Q: The target is a bacterial PqqD family protein, with the sequence MLDLNSRFILSQDIVLRSIGDKYWALNTQNGNQYRLNEVSYSLLNLTRECITLEDMVQQALQEYNIDRARLLADCDTMLQDALKKNIVKEVE

The starting minibinder is QLSKAERLQQLFLKYYRRFRREIKETENAEEVLRKFRNRFVQDVKSEFDLDDDDDDDAADEYLQKLDFFSITLDFLKSQ

A: All structures and binding changes here are computed, and none is confirmed by measurement.

Q: Before I order the binder mutations glutamine 9 to glutamate, lysine 65 to tyrosine and isoleucine 71 to leucine, do they hurt binding?

A: No, they are predicted to be essentially neutral, and are not kept. Glu9 retains the hydrogen bond to target Gln33, while Tyr65 only rests against that residue. Leu71 still meets target Val15, Arg17 and Leu26, but misses Ile19.

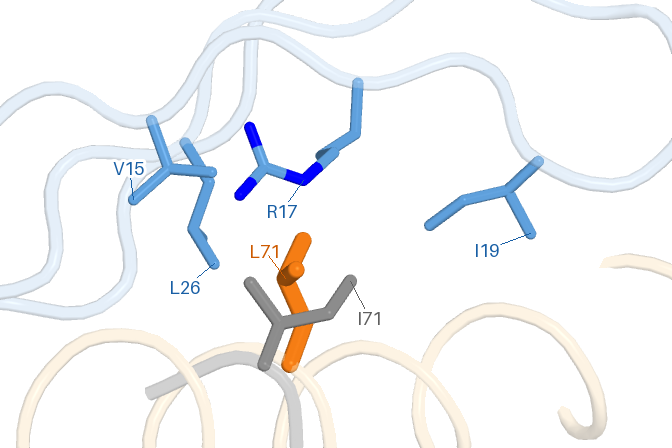
Isoleucine 71 to leucine near target Val15, Arg17, Ile19 and Leu26, with the old side chain gray, the new orange and the target blue. In every panel, a dashed line is a polar contact in that particular model; the text follows the consensus of the predictions, so the two can differ.

Q: Would phenylalanine 12 to leucine with tyrosine 16 to arginine leave binding unaffected?

A: No, predicted binding drops sharply. Both original rings, on the binder's first helix, lie against target Gly31, and Tyr16 also hydrogen-bonds to the backbone of target Thr28. Glycine leaves room for a flat ring, which may matter, but the variant has no reliable placement to examine.

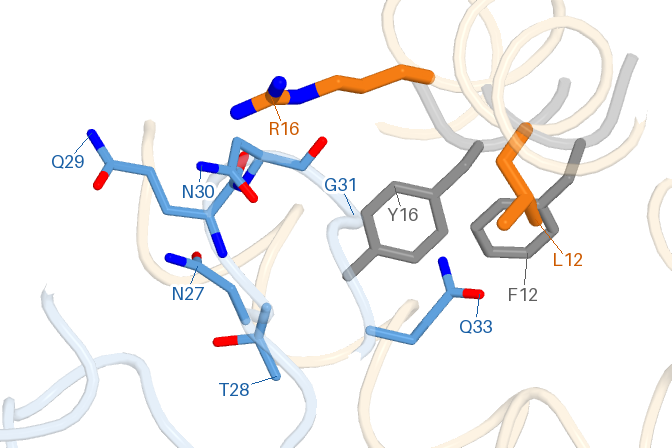
Tyrosine 16 to arginine and phenylalanine 12 to leucine, laid onto the earlier pose near target Thr28 and Gly31.

Q: Characterise glutamine 42 to lysine, aspartate 60 to glutamate and phenylalanine 75 to histidine.

A: Predicted binding is about unchanged, so the starting design stays. His75 trades contact with target Asp13 for a hydrogen bond to the target's Gln12 backbone. Glu60 preserves the salt bridge to target Lys22, and position 42 makes no lasting contact.

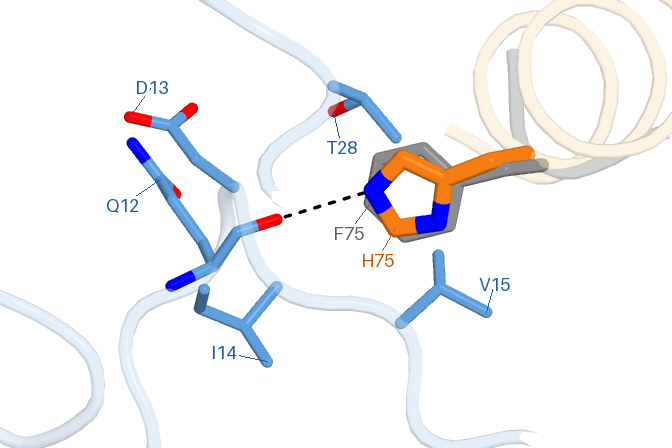
Phenylalanine 75 to histidine near target Gln12, Val15 and Thr28.

Q: Does glutamine 64 to arginine with phenylalanine 68 to leucine hurt?

A: Yes, modelled binding suffers. Arg64 keeps a hydrogen bond to target Gln33, but Leu68 misses target Asn27 and Thr28, which the ring reached. Leucine may be too small there.

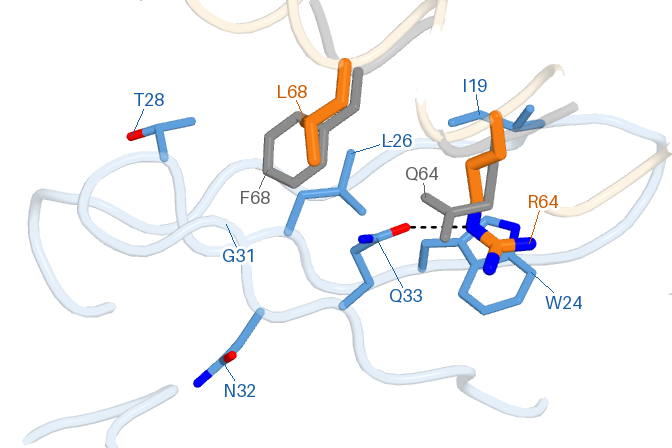
Phenylalanine 68 to leucine and glutamine 64 to arginine near target Trp24, Leu26 and Gln33.

Q: Is binding unaffected by glutamine 9 to arginine with phenylalanine 12 to alanine?

A: No, it is predicted to fall steeply. Alanine removes the ring over target Gly31, and arginine replaces a hydrogen-bond partner of target Gln33. With no dependable bound structure, the cause is uncertain.

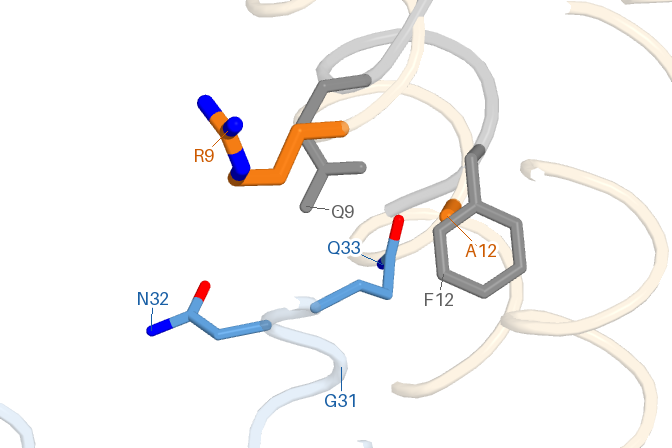
Glutamine 9 to arginine and phenylalanine 12 to alanine, laid onto the earlier pose near target Gly31 and Gln33.

Q: What is the outcome of lysine 65 to glutamine with phenylalanine 75 to histidine?

A: Little predicted change, and neither is kept. His75 again bonds to the target's Gln12 backbone, while Gln65 loses lysine's hydrogen bond to target Gln33. The two effects may cancel.

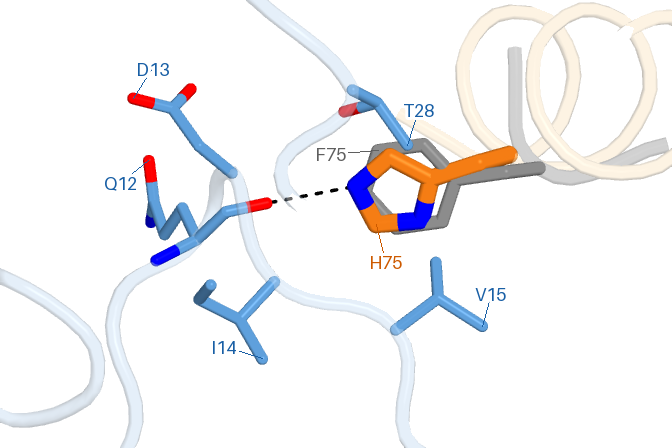
Phenylalanine 75 to histidine beside target Gln12, Val15 and Thr28.

Q: Before I order glutamate 61 to asparagine with phenylalanine 68 to tyrosine, do they harm binding?

A: Yes, badly, in the prediction. Asn61 loses contact with target Trp24. Tyr68 gains hydrogen bonds to the backbone of target Asn27 and Asn32 but leaves Thr28. Burying a hydroxyl may cost more than those bonds repay, though either mutation could be responsible.

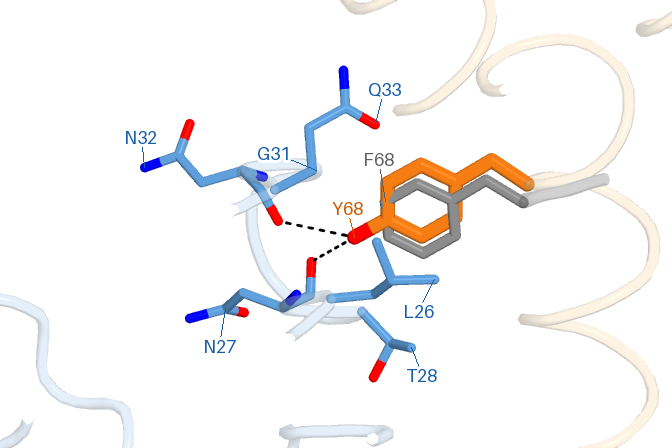
Phenylalanine 68 to tyrosine near target Leu26, Asn27 and Asn32.

Q: Would tyrosine 16 to glutamate, glutamate 61 to leucine and lysine 65 to proline leave binding as it is?

A: No, a large drop is predicted, with no trustworthy placement. The ring against target Thr28, Asn30 and Gly31 is gone, and proline, lacking a backbone hydrogen-bond donor, may distort the binder's third helix.

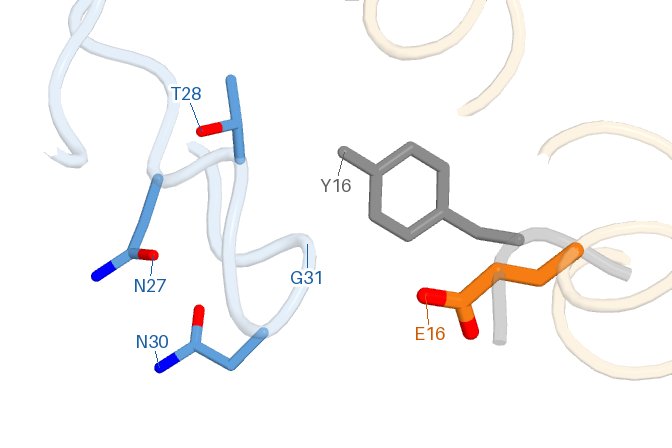
Tyrosine 16 to glutamate near target Thr28, Asn30 and Gly31.

Q: Characterise glutamine 9 to asparagine with phenylalanine 75 to histidine.

A: Predicted binding improves, making this the best design so far, and both carry forward. The shorter Asn9 still bonds to target Gln33. His75 keeps a ring against target Val15 and Thr28 while bonding to the Gln12 backbone. It also appeared in neutral trials, so it cannot take the credit alone.

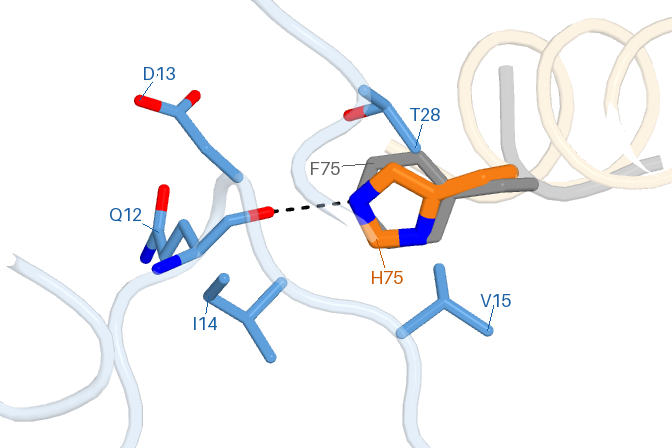
Phenylalanine 75 to histidine with target Gln12, Val15 and Thr28.

Q: Do tyrosine 16 to histidine, phenylalanine 19 to leucine and aspartate 53 to threonine hurt?

A: Yes, computed binding is far weaker. The smaller His16 touches only target Gly31, losing Asn30 and the bond to Thr28. Positions 19 and 53 make no lasting target contact, though they could affect the fold.

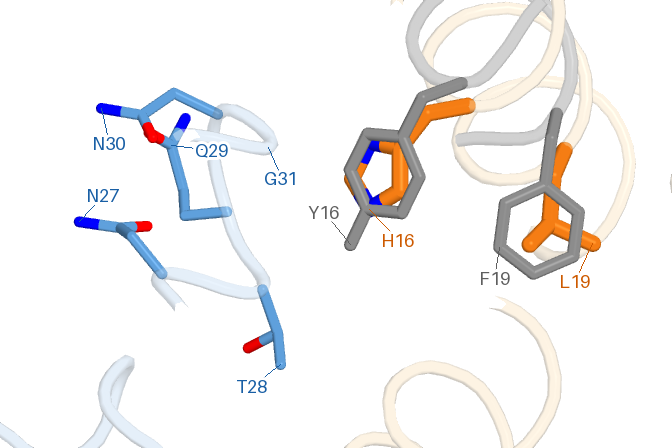
Tyrosine 16 to histidine and phenylalanine 19 to leucine, with target Thr28, Asn30 and Gly31.

Q: Is binding unaffected by glutamate 61 to glutamine, isoleucine 71 to methionine and glutamine 79 to leucine?

A: No, it is expected to drop heavily. Met71 leaves the hydrophobic target residues Val15 and Leu26 for Arg17, Gln61 only grazes target Trp24, and Leu79 makes no lasting contact. Lost hydrophobic packing may contribute.

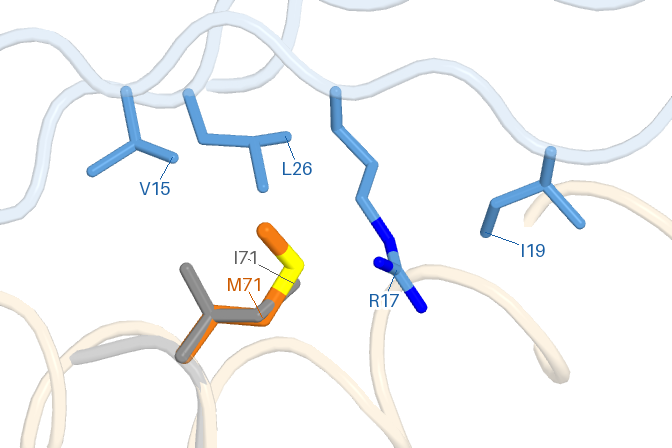
Isoleucine 71 to methionine near target Val15, Arg17 and Leu26.

Q: How do asparagine 9 to aspartate, tyrosine 16 to glutamine and glutamine 79 to methionine fare?

A: Predicted binding is severely impaired. The ring at 16 is lost and a charge replaces the amide facing target Gln33, but the placement is too uncertain to assign a cause.

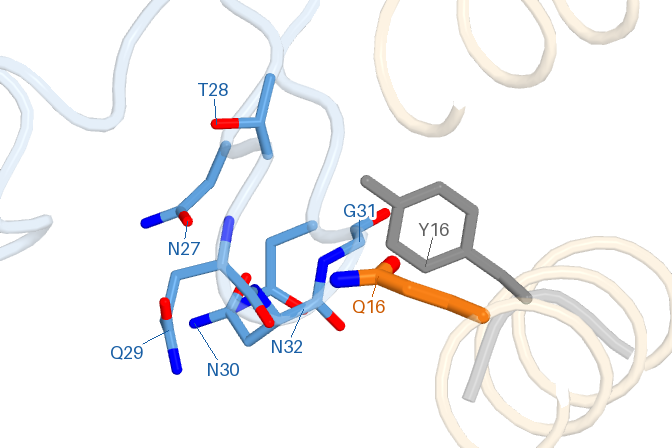
Tyrosine 16 to glutamine, laid onto the earlier pose near target Thr28, Asn30 and Gly31.

Q: Before I order valine 41 to serine, aspartate 60 to glutamate and glutamine 64 to threonine, do they hurt?

A: No, they are predicted to help, and all join the best design so far. Thr64 touches only target Trp24, giving up glutamine's bond to Gln33, while binder Phe68 gains target Ile19 and Trp24. The shorter side chain may make room for that ring. Glu60 still pairs with target Lys22, though near the like-charged Asp21, and Ser41 makes no lasting contact. No mutation's share is isolated.

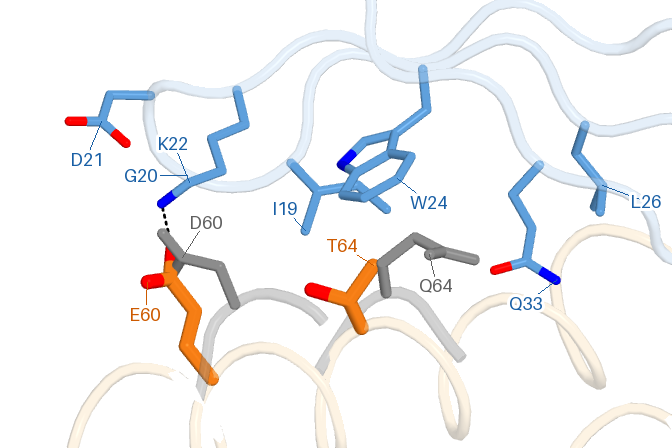
Glutamine 64 to threonine and aspartate 60 to glutamate near target Asp21, Lys22 and Trp24.

Q: Would tyrosine 16 to histidine, lysine 65 to leucine and phenylalanine 68 to asparagine leave binding unaffected?

A: No, modelled binding plunges. His16 bonds to the target backbone this time, but Leu65 loses the bond to target Gln33. Asn68 exchanges packing against target Ile19 and Trp24 for hydrogen bonds to Arg17 and Gln33, probably a poor trade on a hydrophobic patch.

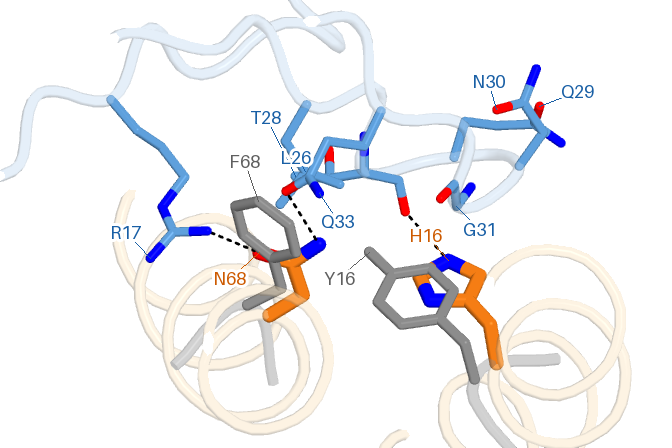
Tyrosine 16 to histidine and phenylalanine 68 to asparagine near target Arg17, Leu26, Thr28 and Gly31.

Q: Characterise phenylalanine 12 to glutamine with glutamine 79 to asparagine.

A: Predicted binding is much weaker. Glutamine only brushes target Gly31 and Gln33, where the ring lay, and binder Asn9 loses its bond to target Gln33. The shorter Asn79 loses a hydrogen bond to the target's Gln12 backbone.

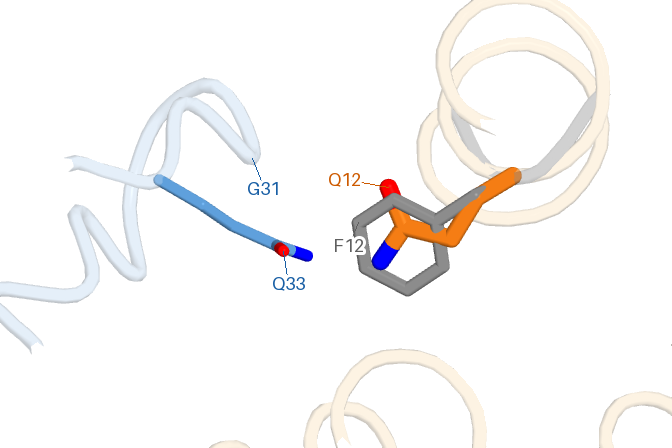
Phenylalanine 12 to glutamine near target Gly31 and Gln33.

Q: Do tyrosine 16 to phenylalanine, arginine 20 to lysine and aspartate 67 to proline harm binding?

A: Yes, it is predicted to suffer. Phe16 keeps the ring contacts but lacks the hydroxyl that bonds to the target's Thr28 backbone. Lys20 retains arginine's bond to that backbone. Pro67 meets target Ile19 but may strain its own helix.

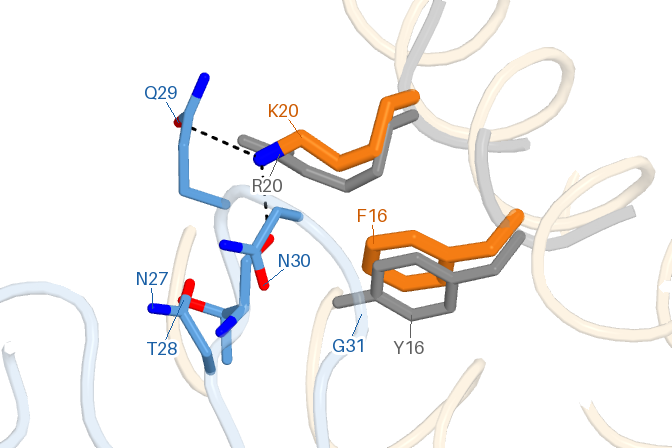
Tyrosine 16 to phenylalanine and arginine 20 to lysine near target Thr28, Gln29 and Gly31.

Q: Is binding unaffected by phenylalanine 12 to serine, lysine 65 to glutamine and histidine 75 to tyrosine?

A: No, a steep fall is predicted. Gln65 and Tyr75 keep their predecessors' contacts, whereas Ser12 loses target Gly31 and Gln33. The missing ring is the likeliest cause.

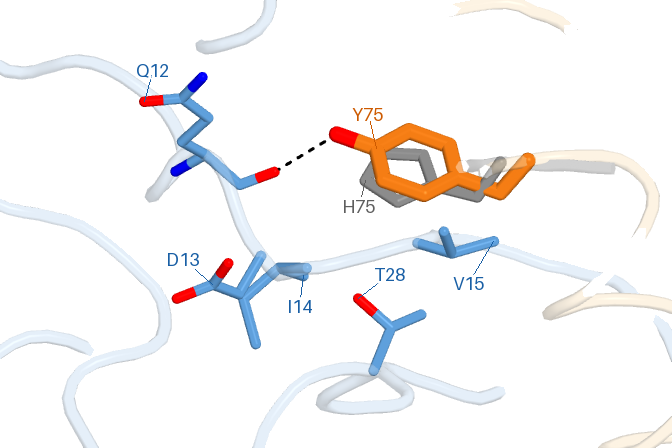
Histidine 75 to tyrosine near target Gln12, Val15 and Thr28.

Q: What is the outcome of arginine 20 to threonine, glutamate 60 to aspartate and isoleucine 71 to methionine?

A: Impaired binding, as predicted by the model. Met71 keeps target Val15 and Arg17, but Asp60 loses the salt bridge to target Lys22. Thr20 seems too short to bond to the target's Thr28 backbone, and binder Tyr16 loses its bond there too.

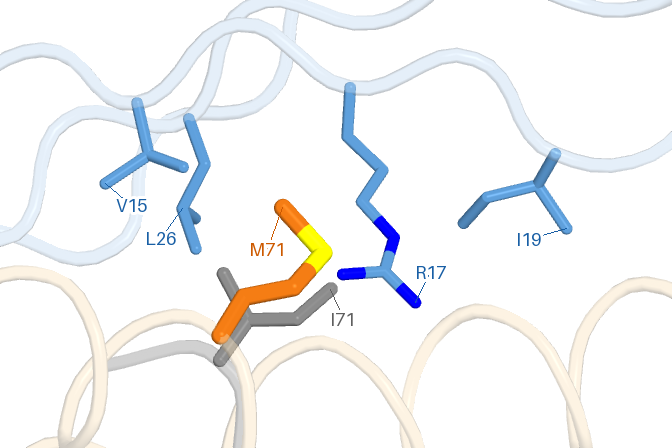
Isoleucine 71 to methionine beside target Val15 and Arg17.

Q: Which design is best overall?

A: The one carrying Asn9, Ser41, Glu60, Thr64 and His75, which is predicted to bind better than the start: QLSKAERLNQLFLKYYRRFRREIKETENAEEVLRKFRNRFSQDVKSEFDLDDDDDDDAAEEYLTKLDFFSITLDHLKSQ

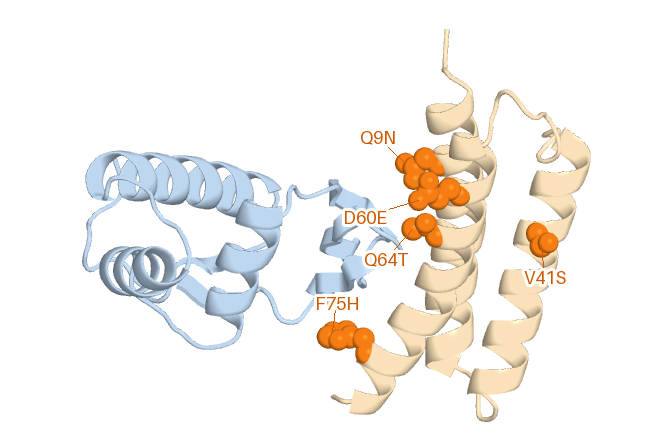
The final complex, with the target pale blue, the binder pale orange and the changed side chains as orange spheres.

Q: What does this target want from a binder?

A: The predictions favor aromatic rings against the target's stretch from Thr28 to Gln33: binder Phe12, and Tyr16 with its hydrogen-bonding hydroxyl. They also favor Phe68 on the hydrophobic patch of target Ile19, Trp24 and Leu26, with the small Thr64 nearby and Ile71 on target Val15. Every variant replacing Phe12, Tyr16 or Phe68 has weaker predicted binding, though always alongside other mutations.

Around that core, the predictions favor polar side chains with the right reach: binder Asn9 and Lys65 for target Gln33, Arg20 for the Thr28 backbone, Glu60 for Lys22, and His75 and Gln79 for the Gln12 backbone. They argue against prolines in the third helix, and against trading ring packing for extra hydrogen bonds.